Scientist: The target is a MoaD/ThiS family protein from a Desulfurococcaceae archaeon: MVKVRVTYIGSLADVLGLHTEVIEISSDNAVITVGELIKFLCLTRPSFKTFMGSVPLLHVFIDDKEASASDTLKEGDKVTLMPPLYEGG

The starting nanobody, numbered sequentially along the chain, is: QVQLQESGGGLVQAGGSLRLSCAASGNTLSSYIFGWYRQAPGKEREFVAGISSTATAYADSVKGRFTISRDNAKNTVYLQMNSLKPEDTAVYYCAALPASDDDMYWGQGTQVTVSS

Backbone model:
């Protein structure tokens, strides 16, 4: 069981109508990757999935450090999702 | 291209069980993430459960009662629903996501009706 707190920044928070939530995921090894978290967010929130298609990329931070899809998450980690403020079309 | 076919819905008394199946057509679906959703009349569609190759997640309202599983050899995802309640009455949809930047694929839905 892995619980992470996800915080949404800027227009992403506006589209979702919330700024933060706790995501709970069960894993055989009690570890998930950032990429897996993103996929589960796409499943839990269709508007998140739609927003992902409207931006060229999404910045992900674990605590204060930017992370990549292969980085792992553990119980209690804080994840911040930030779209580009000016990027896109 | 992925096609999804749900089955297993029906009428059941409260406290009963049903098992939904979602047969996926396509090659090499092992990397896909699958989900079950439901929509009751007059309500928004809501996430029920999701499964990746290594992990599962559940909505709070079904945790401990529903179990999602998959059989990669059959390209089929299951939702075992136990201790059913009238508020579980809804159309249940299967969905698949190949990668986070791909479109979601949706099934046609299967009706589950729980009588008190």
């Amino acid at each position: 069981m892995v619980k992470v707190r996800v915080t949404y920044i800027g227009s992403l928070a506006d589209v979702l109508g919330l700024h933060t939530e706790v995501i709970e995921i069960s894993s055989d090894n009690a570890v998930i990757t950032v990429g897996e978290l993103i996929k589960f967010l796409c499943l839990t929130r269709p508007s998140f999935k739609t927003f992902m298609g409207s931006v060229p990329l999404l910045h992900v931070f674990i605590d204060d450090k930017e992370a990549s899809a292969s980085d792992t998450l553990k119980e209690g980690d804080k994840v911040t999702l930030m779209p580009p403020l000016y990027e896109g079309g | 291209q992925v096609q999804l076919q749900e089955s297993g819905g029906g009428l059941v008394q409260a406290g009963g069980s049903l098992r939904l199946s979602c047969a996926a057509s396509g090659n090499t679906l092992s990397s896909y993430i699958f989900g079950w959703y439901r929509q009751a009349p007059g309500k928004e569609r809501e996430f029920v459960a999701g499964i990746s190759s290594t992990a599962t997640a559940y909505a709070d309202s079904v945790k401990g009662r529903f179990t999602i599983s998959r059989d990669n050899a059959k390209n089929t995802v299951y939702l075992q629903m136990n201790s059913l309640k009238p508020e579980d009455t809804a159309v249940y949809y299967c969905a698949a996501l190949p990668a986070s930047d791909d479109d979601m694929y949706w099934g046609q839905g299967t009706q589950v009706t729980v009588s008190s």

Colleague: All structures and binding effects here come from computation, not measurement.

Scientist: What does G50L+D103T do in the first trial?

Colleague: It is predicted to destabilize the complex severely. The binder's Gly50, in CDR2, only grazes target Phe40 and Leu43, and its Asp103, in CDR3, brushes target Lys49. The variant has no reliable pose. Leucine may crowd the interface, but neither mutation is isolated.

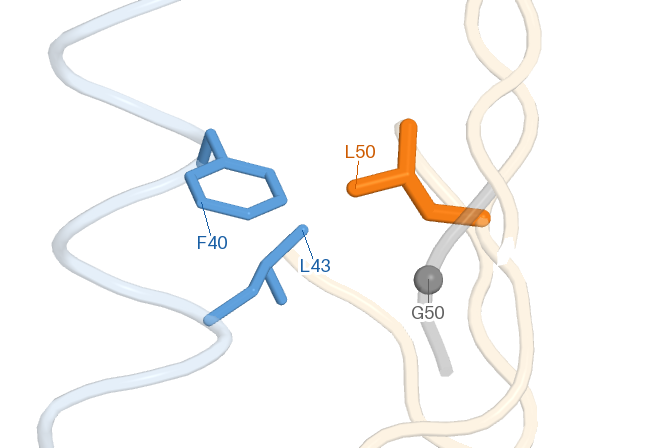
G50L beside target Phe40 and Leu43, with the old side chain gray, the new one orange and target residues blue. Only one of the repeated predictions is pictured each time, with dashes for its possible hydrogen bonds; the discussion ignores those that don't recur across predictions.

Scientist: And G50Y+S100E?

Colleague: That is computed to be strongly unfavorable. Binder Ser100, in CDR3, starts with a backbone hydrogen bond to target Lys49, but the variant's placement is uncertain. Tyrosine may need room that glycine never did, though the glutamate could also contribute.

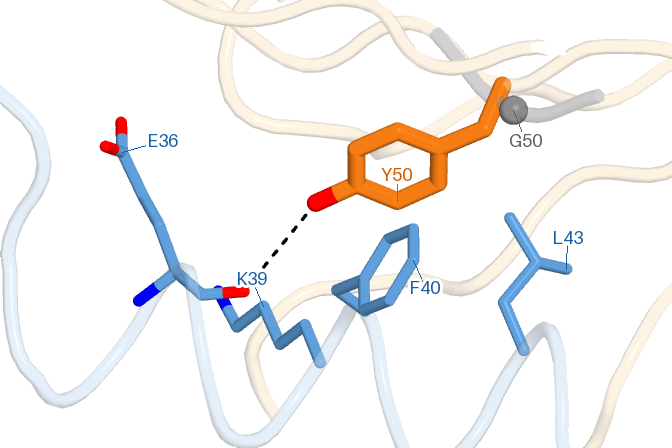
G50Y with target Glu36, Lys39, Phe40 and Leu43.

Scientist: What about S52E, in CDR2?

Colleague: Expect it to hurt badly. Binder Ser52 rests against target Phe40, and with glutamate no dependable pose emerges. A longer, negative side chain probably suits neither that ring nor the target's nearby Glu36.

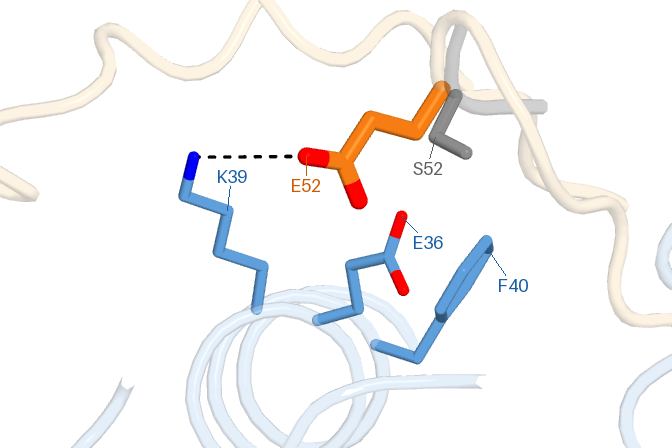
S52E with target Glu36, Lys39 and Phe40.

Scientist: How does A55T+D102Y fare?

Colleague: It is predicted to bind far worse. Binder Ala55, in CDR2, nestles against target Ser27 and Phe40, while the backbone of binder Asp102 hydrogen-bonds to target Lys49. Both replacements add bulk, but without a trustworthy pose the cause stays open.

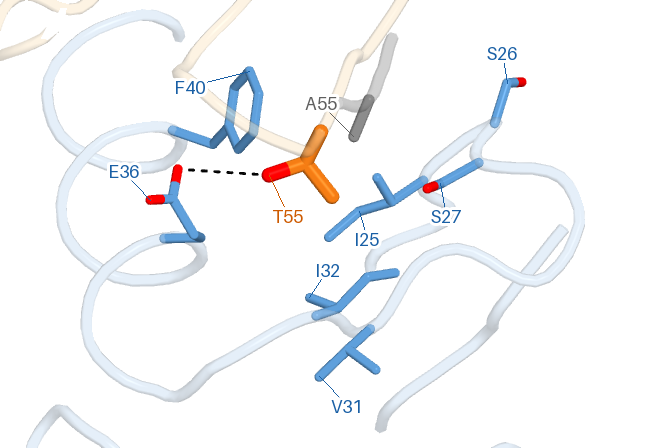
A55T with target Ile25, Ser26, Ser27, Glu36 and Phe40.

Scientist: Next is G50K+P98I.

Colleague: The pair is predicted to be very harmful. Binder Pro98, in CDR3, only skims target Lys39, and the variant cannot be placed reliably. Leucine, tyrosine and lysine at binder position 50 all accompany this result, suggesting little room there, although each comes with another mutation.

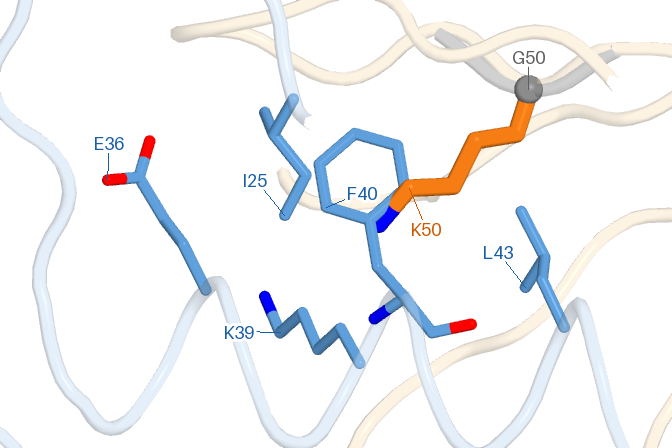
G50K, laid onto the earlier design's pose, with target Lys39, Phe40 and Leu43.

Scientist: What happens with S31N+T54S?

Colleague: It is expected to hurt greatly. In the binder's CDR1, Asn31 loses serine's faint touch on target Lys39. In CDR2, Ser54 lacks threonine's hydrogen bond to target Glu36. Binder Ile33, Ala55 and Leu97 also lose packing on target Phe40, Ser27 and Leu43, respectively. Threonine's methyl may help orient its hydroxyl, but that mutation isn't isolated.

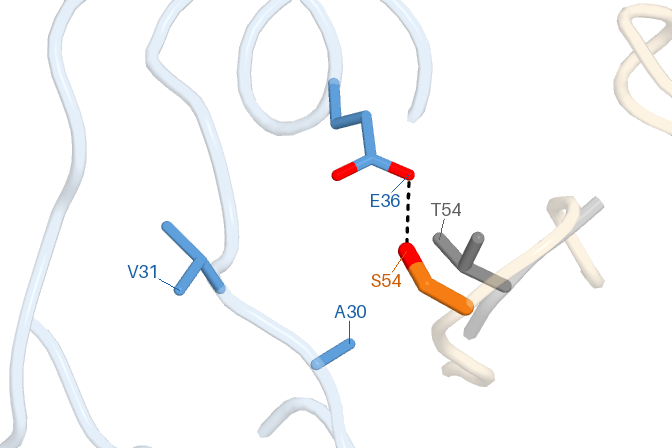
T54S with target Ala30, Val31 and Glu36.

Scientist: And L97W, in CDR3?

Colleague: It is predicted to destabilize the complex sharply. Binder Leu97 lies against target Leu43 and Lys49, whereas tryptophan yields no credible pose. Its rigid double ring is probably too large for this patch of helix.

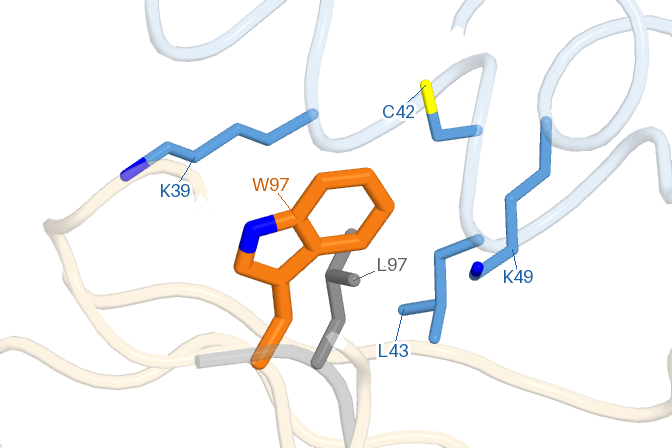
L97W with target Lys39, Cys42, Leu43 and Lys49.

Scientist: What does A57L+A99L give?

Colleague: It is predicted to bind better, and becomes the working design. In CDR2, binder Leu57 keeps alanine's contact with target Phe40 and also reaches Ile25, plausibly filling hydrophobic space between helix and strand. Binder Leu99, like alanine, only brushes target Lys39. Binder Leu97 gains packing on that lysine, while binder Ser100 loses its bond to target Lys49. The mutations share the credit.

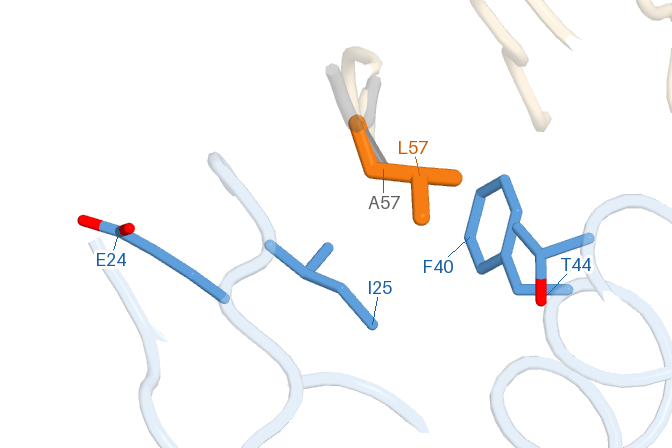
A57L with target Glu24, Ile25, Phe40 and Thr44.

Scientist: From there, L57Y?

Colleague: Tyrosine is computed to be highly unfavorable. It retains target Ile25 and Phe40 and adds Glu24 and Thr44, so the contacts don't explain the result. Perhaps its long ring fits awkwardly.

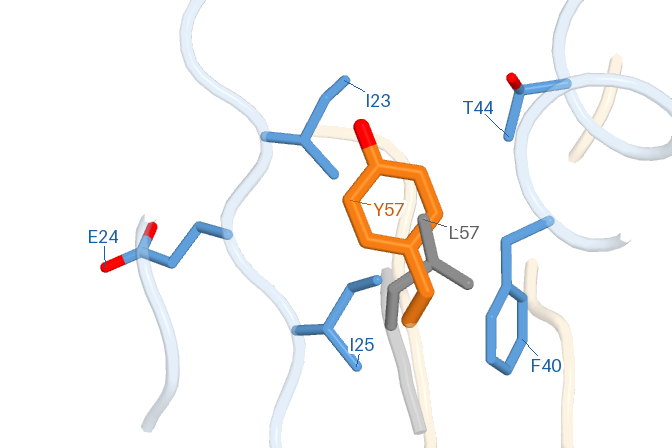
L57Y with target Ile23, Glu24, Ile25, Phe40 and Thr44.

Scientist: And L57W+L97P?

Colleague: Together they are predicted to bind much worse. The binder's leucines cover target Ile25 and Phe40 from position 57, and Lys39 and Leu43 from position 97; the variant has no settled pose. Tryptophan could overfill one site, or proline could distort CDR3.

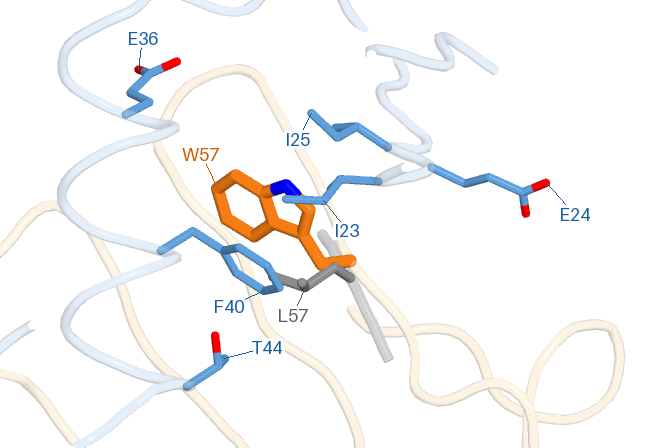
L57W with target Ile25, Phe40 and Thr44.

Scientist: How about P98I+M104N, both in CDR3?

Colleague: That is expected to hurt. In the working design, binder Pro98 makes a backbone hydrogen bond to target Lys39; isoleucine makes no lasting contact. Binder Asn104 keeps methionine's packing on target Lys49 and adds a hydrogen bond, while binder Leu57 trades target Ile25 for Thr44. Other new CDR3 contacts with the target's lysines apparently don't compensate.

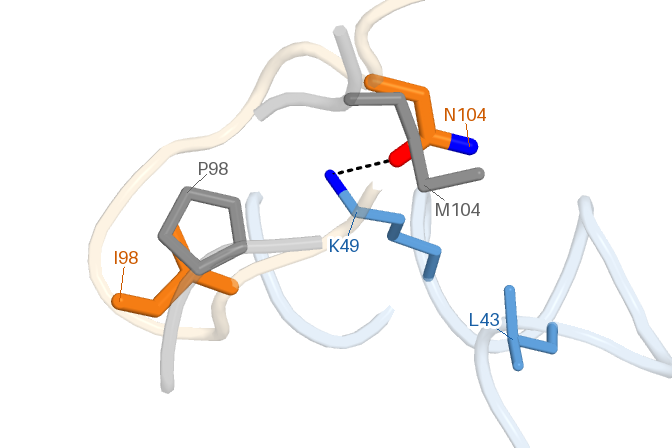
M104N and P98I with target Leu43 and Lys49.

Scientist: What about I51V+P98H?

Colleague: It is predicted to be harmful. Binder position 51, in CDR2, grazes target Phe40 either way, but binder His98 loses the backbone bond to target Lys39. Proline's rigidity may position that backbone, although neither proline replacement comes alone.

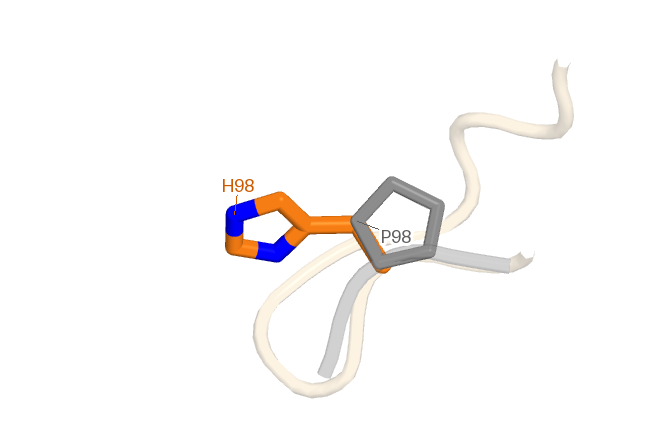
P98H, with no target residue close enough to be drawn.

Scientist: And I51Y by itself?

Colleague: The predicted destabilization of the complex is large. Tyrosine touches target Phe40 as lightly as isoleucine does, and binder Ala55 loses target Ser27. The effect may be indirect, with the ring disturbing the shape of CDR2.

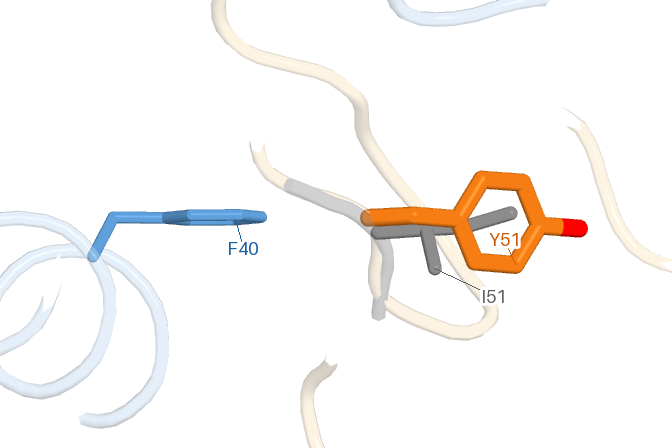
I51Y with target Phe40.

Scientist: What does T56N do in that loop?

Colleague: It is predicted to be harmless, with no gain, so threonine stays. Both residues hydrogen-bond backbone to backbone with target Ser26, which probably explains why the swap matters little.

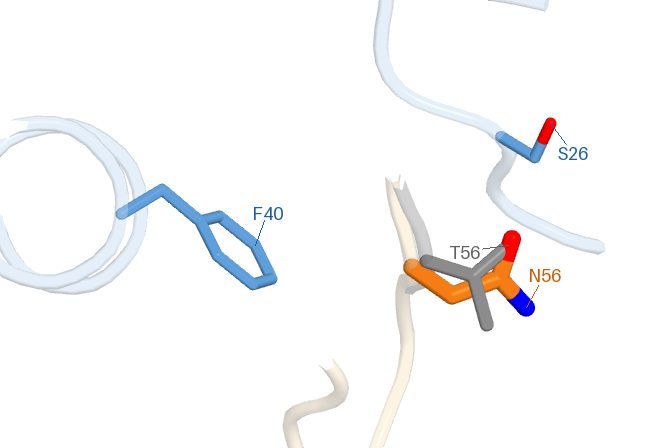
T56N with target Ser26 and Phe40.

Scientist: Then D102V, in CDR3?

Colleague: Valine is predicted to stabilize the complex and joins the working design. By now binder Asp102 only brushes target Lys49, whereas valine packs against target Met52. A compact hydrophobic side chain likely suits that methionine better than a charge does.

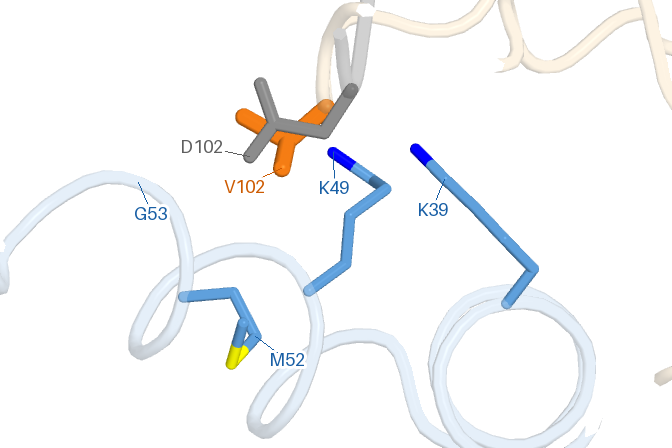
D102V with target Lys39, Lys49, Met52 and Gly53.

Scientist: And next door, S100T+D101N?

Colleague: The pair is computed to be favorable and is carried forward. Binder position 100 still grazes target Lys39, and position 101 keeps its backbone bond to it. What changes is that binder Val102 gains packing on target Lys49. The loop may settle better, though neither mutation can be singled out.

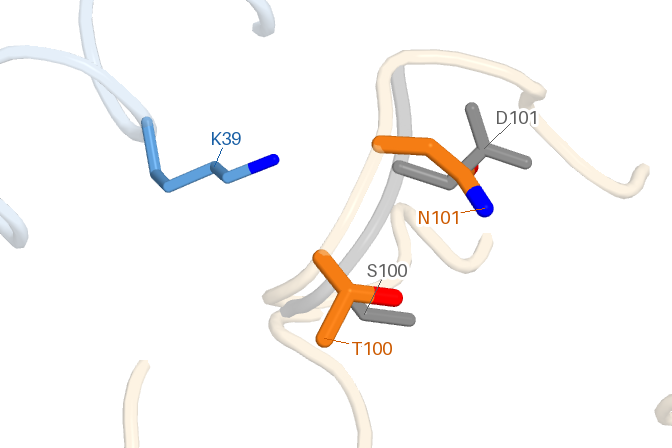
D101N and S100T with target Lys39.

Scientist: How does L97Y fare?

Colleague: It is expected to hurt a great deal. Tyrosine adds target Cys42 and Lys49 to leucine's Lys39 and Leu43. However, binder Val102 loses target Lys49 and Met52, and binder Leu57 loses target Ile25. As with tryptophan, the ring seems too bulky, and it may displace other contacts.

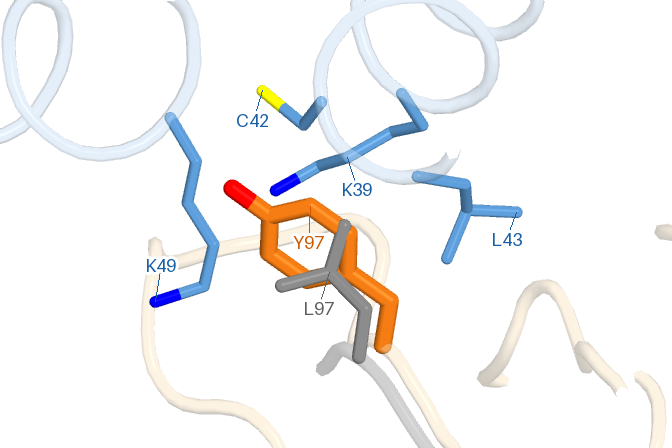
L97Y with target Lys39, Cys42, Leu43 and Lys49.

Scientist: What about L57H?

Colleague: It is predicted to bind about as well, and leucine stays. Histidine keeps target Ile25 and Phe40, exchanges Thr44 for Ile23, and hydrogen-bonds to the backbone of Glu24. A ring smaller than tyrosine's apparently fits, and the bond may offset its polarity.

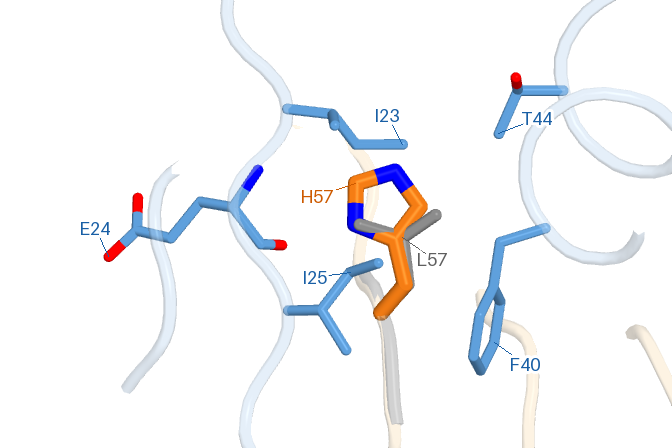
L57H with target Ile23, Glu24, Ile25, Phe40 and Thr44.

Scientist: And S31G+I33V, in CDR1?

Colleague: That is computed to be neutral and isn't adopted. Binder position 31 has no stable contact either way. Binder Val33 holds target Lys39 and Leu43 but, being shorter than isoleucine, misses Phe40, at little apparent cost.

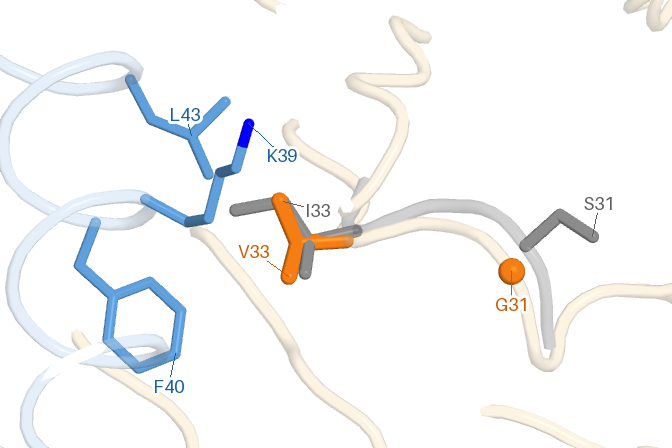
I33V and S31G with target Lys39, Phe40 and Leu43.

Scientist: Which design is best overall?

Colleague: The one carrying A57L+A99L+S100T+D101N+D102V, which has a confidently modelled interface and is predicted to bind far better than the start: QVQLQESGGGLVQAGGSLRLSCAASGNTLSSYIFGWYRQAPGKEREFVAGISSTATLYADSVKGRFTISRDNAKNTVYLQMNSLKPEDTAVYYCAALPLTNVDMYWGQGTQVTVSS

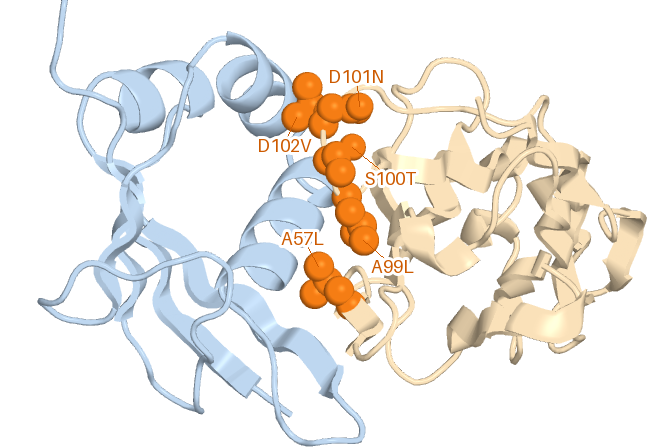
The final complex, with the target pale blue, the binder pale orange and side chains that differ from the start as orange spheres.

Scientist: So what does this target want from a binder?

Colleague: The predictions favor moderately sized hydrophobic side chains around the target's Lys39, Phe40 and Leu43 helix: isoleucine or valine at binder position 33, leucine at 97, and leucine at 57, where histidine also serves. The binder's framework Tyr37 and Phe47 cover target Leu43, and its Lys63 forms a salt bridge with target Glu24, though none of these is varied.

In the binder's CDR2, they favor Ser52 and Thr54 hydrogen-bonding to target Glu36, and the backbone at 56 pairing with target Ser26. In CDR3, they favor Pro98, backbone bonds to target Lys39 and Lys49, and valine at 102 against target Met52.

They disfavor glutamate at binder position 52, large aromatics at 51, 57 and 97 and, less certainly, bulk at 50 and 55. Extra contacts alone don't ensure better predicted binding, particularly when they come at the expense of existing ones.